# Tuning a minibinder against bacterial ribosomal protein L14

A protein surface that mixes charged and oily groups poses an awkward chemical problem. Covering the oily parts is usually favorable, but it also strips water from the neighboring charges, which then need new partners. This site on bacterial ribosomal protein L14 was such a surface, with arginine, lysine, histidine and aspartate scattered among leucine, valine and proline, largely on loops.

The target sequence: MKIEHLALMMKDPVAAAKWYSDNLRFTVIKQMNISPFAHFIADHPKKILLEIFRLPDKIVPDYRSLDPVIMHLGFSVLDIETTYQKLVSAGAEVVSEISVSENGDKMAMLRDPWGLPIQLIKRGMSLV

The starting binder, a helical miniprotein of 93 residues: SKKTAEKYLDKALDVVYKLYKGYSDKNLIRLQDLLVEFAKEVEKLDDKELVKQLRFILEDIQQLLKVSGTKNPEVLRKAKRAEIYANRVFSKQ

Computed backbone of the complex, before any changes:
Amino acid sequence: MKIEHLALMMKDPVAAAKWYSDNLRFTVIKQMNISPFAHFIADHPKKILLEIFRLPDKIVPDYRSLDPVIMHLGFSVLDIETTYQKLVSAGAEVVSEISVSENGDKMAMLRDPWGLPIQLIKRGMSLV
Amino acid sequence: SKKTAEKYLDKALDVVYKLYKGYSDKNLIRLQDLLVEFAKEVEKLDDKELVKQLRFILEDIQQLLKVSGTKNPEVLRKAKRAEIYANRVFSKQ
Repeated sequence: MKIEHLALMMKDPVAAAKWYSDNLRFTVIKQMNISPFAHFIADHPKKILLEIFRLPDKIVPDYRSLDPVIMHLGFSVLDIETTYQKLVSAGAEVVSEISVSENGDKMAMLRDPWGLPIQLIKRGMSLV
Repeated sequence: SKKTAEKYLDKALDVVYKLYKGYSDKNLIRLQDLLVEFAKEVEKLDDKELVKQLRFILEDIQQLLKVSGTKNPEVLRKAKRAEIYANRVFSKQ
């Protein structure tokens, strides 16, 4: 078995799917043009799906108030410096600037425009 | 055909996935060769999504060249070839 998708509610699934597609190289695989506006977006290698949707009778979490260590999307990046600057220019918020750990990993913590924590990672030694 | 282009794209994305796990000159060369075959098929089509995917793969190659610091002459030669084929597609847009 493998993880097929992660589902999360966002206030504006259409705008979020567009932002992820424009800036994090996601591709929309499937979408609903009516409520709950579910958008299934695939990462660049098409290995992981996000399902972004909005149920009108449910509370969308205040992701901006969420400590990023509790939950975040981690992205493996080829060039963390270029990706960091591109995302900030596209409206991402900085939580932690690029730093290097003792084991050689480069990391940054950002938030998307809706406050969802997103981590950029360039590992010195690949996890998987 | 679009089916053939999508087959090359799928193969290229599998190699991109391997390169995210760990760099090797061998896999970068394979990605460059796959991009050329993908670009040849995309050039025959009018498909904005496939052009977008071609651009992403070219960007991956450029980032990998930068961060790897590779001096391998085959990698460097094939990088130029890949850019030429991709730019033919982009110039038609």

The binder met the target with its first and third helices. Each variant was compared with its parent, the best design up to that point, and all substitutions were in the binder. Both the structures and the effects on binding were computed, and neither was checked by experiment.

## Asp60→Glu

Modeling suggested that, upon Asp60→Glu, the binder lost much of its affinity. In the parent, this helix 3 aspartate formed a salt bridge with target Arg25, hydrogen-bonded to target His44 and rested against target Leu78. The variant could not be placed reliably on the target. Glutamate kept the charge, so its extra methylene probably pushed the carboxylate out of register.

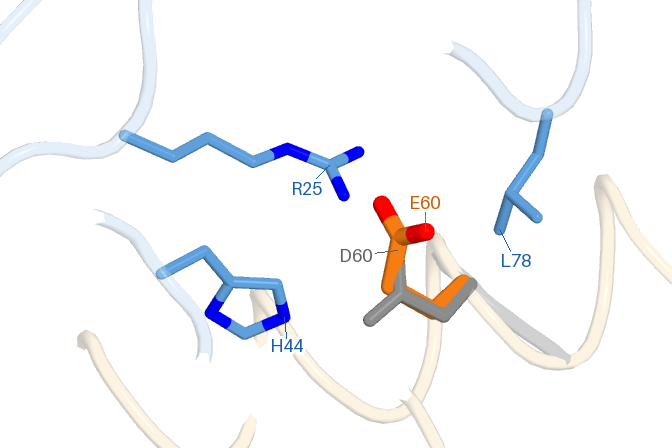
Asp60→Glu laid onto the parent's pose, with the old side chain gray, the new one orange, and target Arg25, His44 and Leu78 blue. Each close-up shows one of several predicted models, with close polar atoms joined by dashes; some don't hold up in repeat predictions, and the text doesn't count them.

## Gln63→Glu

The binder with Gln63→Glu was expected to bind more avidly than its parent. The glutamine, on helix 3, had leaned on target Asp79. Glutamate kept that contact, reached target Leu78 and formed a salt bridge with target Arg25. The side chains are nearly the same size, which pointed to the new charge as the benefit. This variant became the parent.

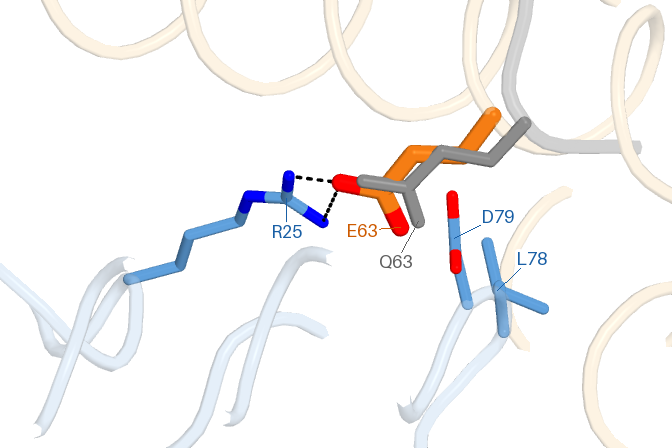
Gln63→Glu beside target Arg25, Leu78 and Asp79.

## Asp60→Glu in the Glu63 background

When Asp60→Glu was made in the new parent, the predicted interaction was greatly weakened. Asp60 had still engaged the target's Arg25, His44 and Leu78, and lengthening it again left no dependable binding arrangement. The binder's added acid at position 63 evidently could not compensate.

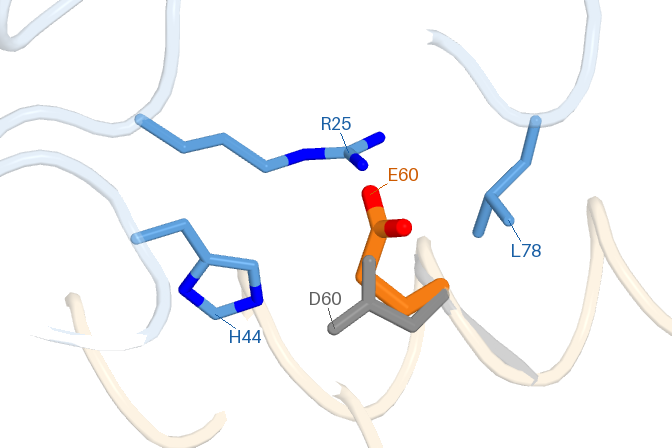
Asp60→Glu laid onto the parent's pose, near target Arg25, His44 and Leu78.

## Tyr17→Asp and Phe56→Trp

With Tyr17→Asp and Phe56→Trp together, the binder gained affinity in the model. On helix 1, Asp17 touched target Pro45 and Lys47 as tyrosine had, but brought a negative charge near the lysine. On helix 3, the larger ring of Trp56 kept phenylalanine's contacts with target Arg25 and His44 and extended to target Phe26. Either substitution could have supplied the gain, and both were carried forward.

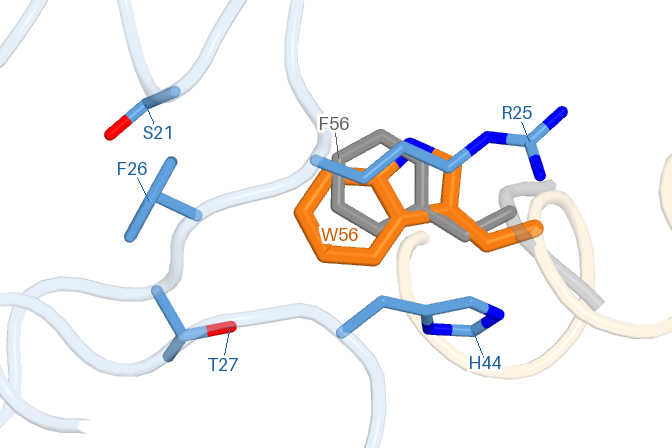
Phe56→Trp with target Ser21, Arg25, Phe26, Thr27 and His44.

## Asp14→Ile

The Asp14→Ile binder was predicted to bind far less avidly than the parent. The helix 1 aspartate had formed a salt bridge with target Lys47, whereas isoleucine found no lasting partner. Binder Asp17 also let go of target Pro45 and Lys47, suggesting that the bridge had steadied this stretch of helix. New contacts on helix 3 did not offset the loss, and Asp14 stayed.

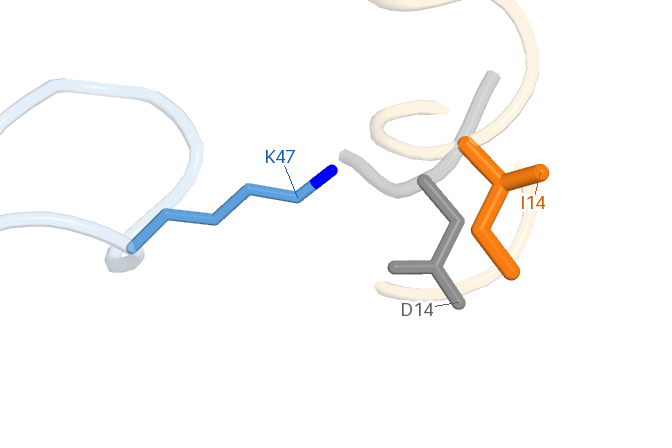
Asp14→Ile next to target Lys47.

## Glu59→Arg

In the Glu59→Arg variant, the modeled interaction was weakened. Reversing this helix 3 charge removed a salt bridge to target Arg25 and set a positive group near target Lys86, probably trading attraction for repulsion. Binder Trp56 also lost touch with target Phe26. The parent was kept.

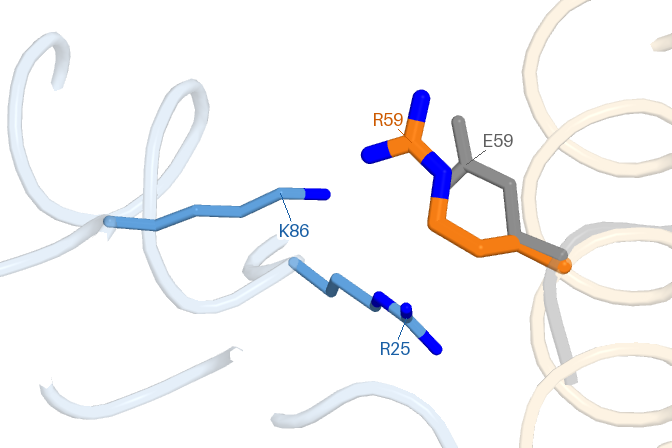
Glu59→Arg with target Arg25 and Lys86.

## Asp60→Asn

Modeling indicated a large loss of affinity upon Asp60→Asn. Where aspartate had held the target's Arg25, His44 and Leu78, asparagine gave no trustworthy complex. The amide is similar in size but cannot form a salt bridge. Taken with the glutamate results, this implied that the position needed both a negative charge and a short reach, and Asp60 remained.

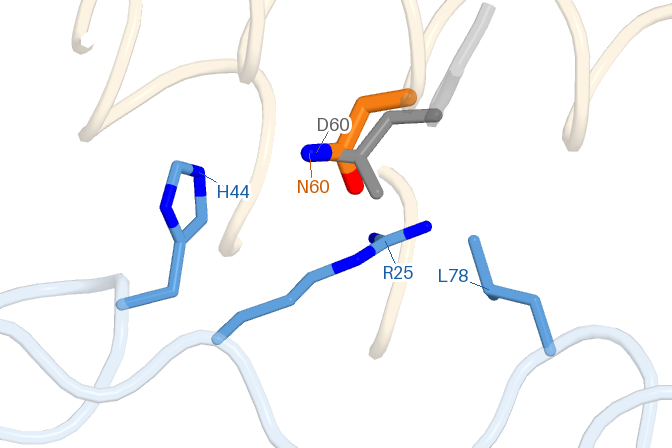
Asp60→Asn with target Arg25, His44 and Leu78.

## Tyr20→Phe

The binder carrying Tyr20→Phe was expected to bind much less avidly than the parent. This helix 1 ring still lay against target Ser76, Val77 and Leu78, but without its hydroxyl it no longer met target His44. Binder Asp17 also slipped off target Pro45. The hydroxyl may have seated the ring at the polar edge of an oily patch. Tyrosine was retained.

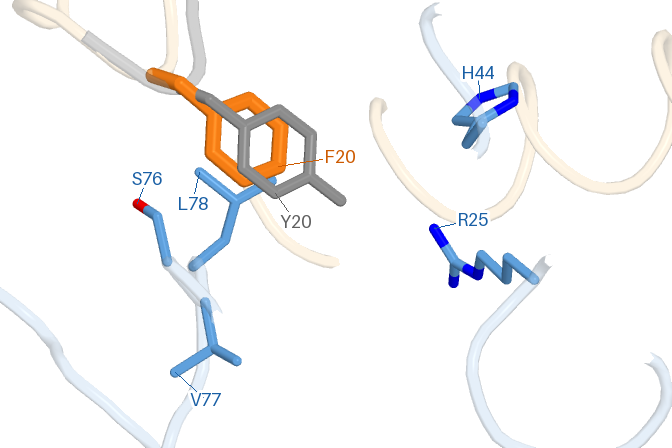
Tyr20→Phe among target Arg25, His44, Ser76, Val77 and Leu78.

## Asp17→Leu and Tyr20→Phe

In the variant combining Asp17→Leu and Tyr20→Phe, the computed interaction was greatly weakened. Leucine touched target Pro45 and Lys47 just as aspartate had, while Phe20 again missed target His44. Since Tyr20→Phe was very costly alone, leucine's own effect was unclear, beyond its failure to rescue the design. Neither was kept.

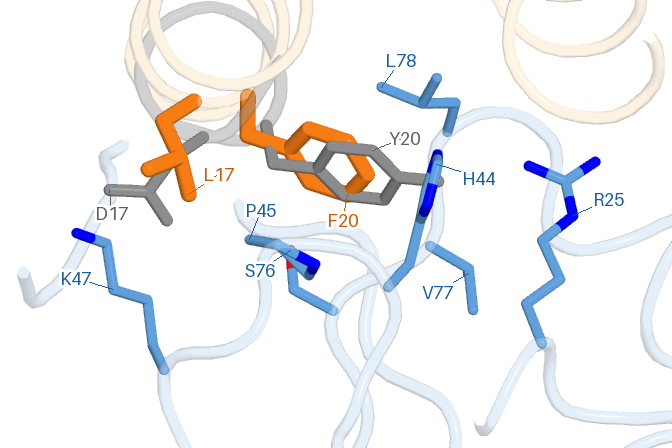
Asp17→Leu and Tyr20→Phe with target residues including His44, Pro45, Lys47 and Leu78.

## Trp56→Gln

Modeling suggested that Trp56→Gln cost the binder affinity. Tryptophan had spanned target Arg25, Phe26 and His44, but glutamine reached only the arginine. The smaller, neutral side chain apparently gave up packing and offered little in return, so the parent stood.

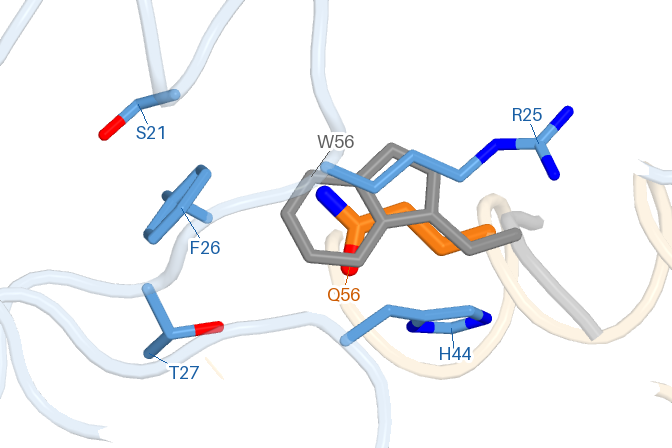
Trp56→Gln with target Ser21, Arg25, Phe26, Thr27 and His44.

## Val67→Leu

With Val67→Leu, the binder was predicted to bind far less avidly than its parent. Valine, on helix 3, had sat against target Asp79, and the leucine variant had no convincing fit to the target. The longer side chain may have crowded that loop, though there were no reliable contacts to confirm this. Valine stayed.

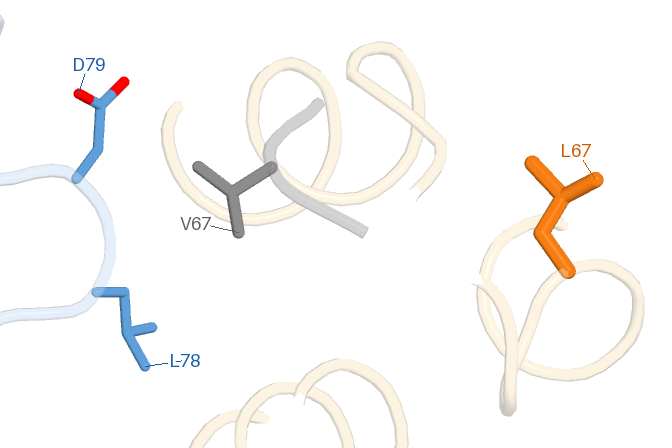
Val67→Leu laid onto the parent's pose, beside target Leu78 and Asp79.

## Asp17→Trp

In the Asp17→Trp variant, the predicted interaction was weakened. Despite its bulk, tryptophan reached only the same target residues, Pro45 and Lys47, and binder Leu13 lost contact with that proline. Removing the negative charge near the lysine may also have hurt. The substitution was dropped.

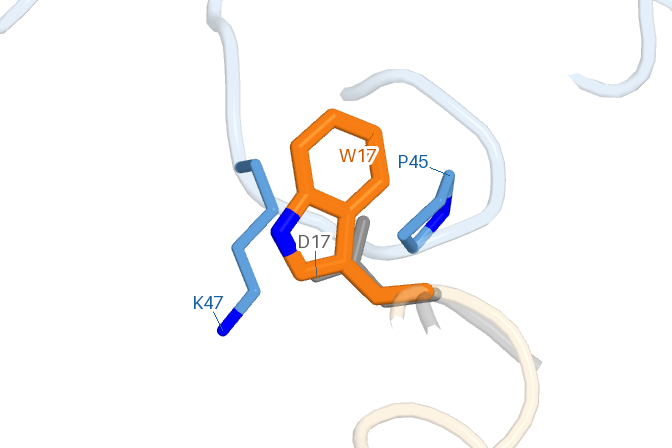
Asp17→Trp against target Pro45 and Lys47.

## Asp17→Ile

Upon Asp17→Ile, the binder lost affinity in the model. Isoleucine preserved the packing against target Pro45 and Lys47, but its neighbors suffered: binder Asp14 lost its salt bridge to target Lys47, and binder Leu13 left target Lys46. Aspartate was retained, seemingly a better match for this lysine-bearing loop than the hydrophobic alternatives.

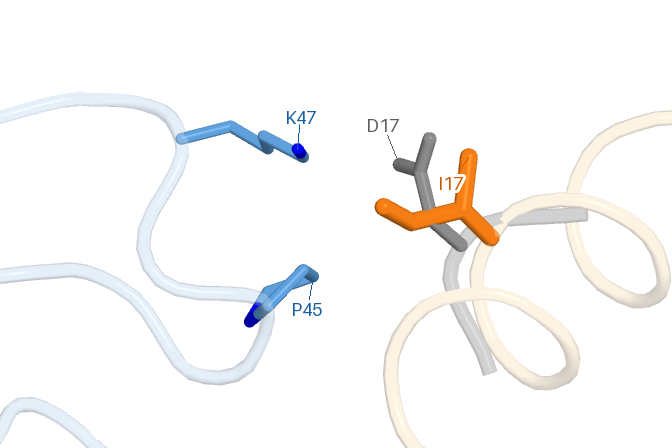
Asp17→Ile against target Pro45 and Lys47.

## Val16→Pro and Lys21→Asn

The binder with Val16→Pro and Lys21→Asn was expected to bind far less avidly than the parent. Val16 had only grazed target His44 and Pro45, while Lys21 had rested on target Ser126 and Val128. No reliable complex emerged for the variant. Proline lacks a backbone amide hydrogen and may have disrupted helix 1, but its effect could not be separated from the loss of the lysine. Both substitutions were discarded.

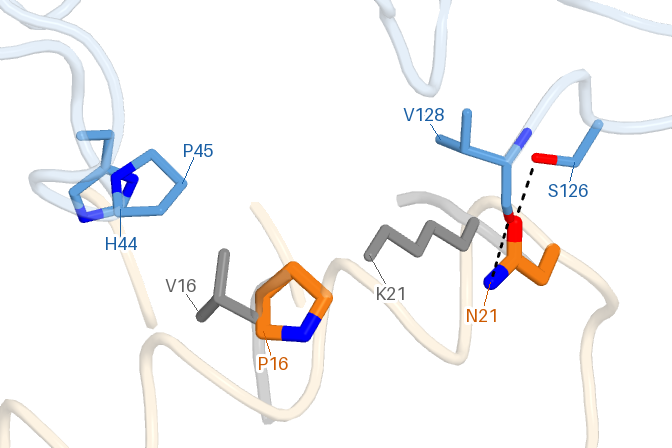
Val16→Pro and Lys21→Asn laid onto the parent's pose, with target His44, Pro45, Ser126 and Val128.

## Lys52→Trp

In the Lys52→Trp variant, the modeled interaction was severely weakened. This helix 3 lysine had merely brushed target Phe26, yet with tryptophan the binder's placement became uncertain. So slight a contact did not explain the loss, although a rigid ring might not fit where a flexible chain had. Lysine was kept.

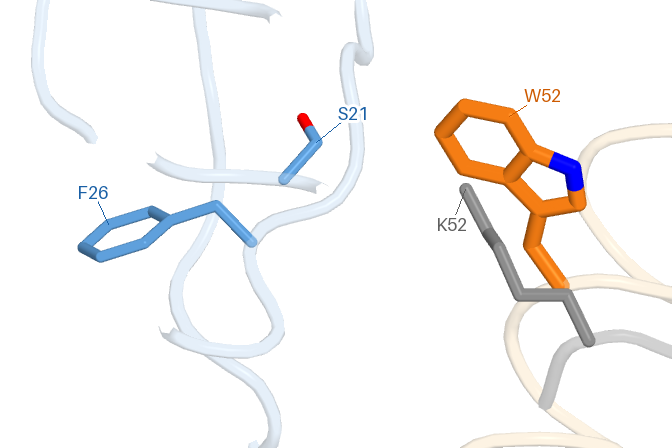
Lys52→Trp near target Ser21 and Phe26.

## Trp56→Asp

Modeling suggested that, upon Trp56→Asp, the binder gained affinity. Like glutamine, aspartate gave up target Phe26 and His44 and touched only target Arg25. Its negative charge near that arginine plausibly made the difference, even without a salt bridge.

The surrounding contacts shifted too. Binder Tyr20 gained a hydrogen bond to target Arg25, binder Lys52 gained one to the backbone of target Ser21, and binder Glu49 settled against target Thr27. Meanwhile, binder Gln53 lost its hydrogen bond to that threonine, and binder Asp17 left target Lys47. The substitution was kept.

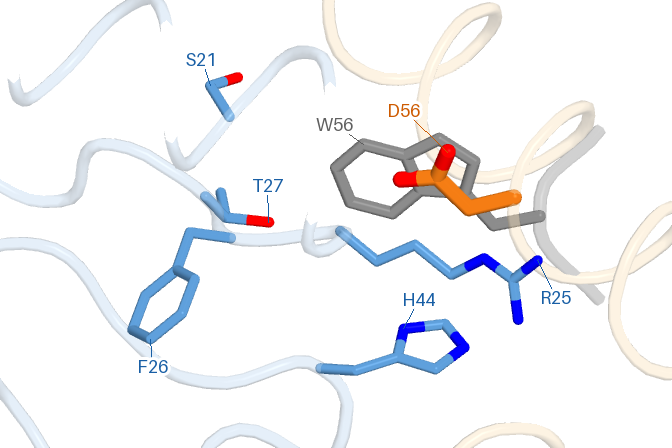
Trp56→Asp with target Ser21, Arg25, Phe26, Thr27 and His44.

## The resulting design

The best design carried Tyr17→Asp, Phe56→Asp and Gln63→Glu relative to the start. It had a confidently modeled interface and was predicted to bind far better than the starting binder.

Its sequence: SKKTAEKYLDKALDVVDKLYKGYSDKNLIRLQDLLVEFAKEVEKLDDKELVKQLRDILEDIQELLKVSGTKNPEVLRKAKRAEIYANRVFSKQ

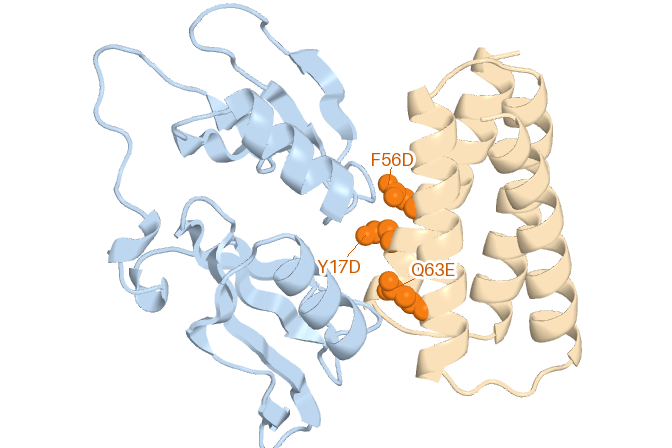
The final complex, with the target pale blue, the binder pale orange and the side chains that differ from the start as orange spheres.

## What this target wants from a binder

The predictions favored an acidic face on helix 3 around target Arg25, with salt bridges from binder Glu59, Asp60 and Glu63. Position 60, which also hydrogen-bonded to target His44, tolerated neither a longer acid nor a neutral amide. At binder position 56, aspartate outperformed tryptophan, which outperformed glutamine, so a smaller side chain appeared to pay only when it brought a complementary charge.

On helix 1, the models favored Asp14 paired with target Lys47, aspartate over hydrophobic residues at position 17, and Tyr20, hydroxyl included, against target His44 and Ser76 through Leu78. They argued against a positive charge at binder position 59, extra bulk in place of binder Lys52 or Val67, and the combination of Val16→Pro with Lys21→Asn.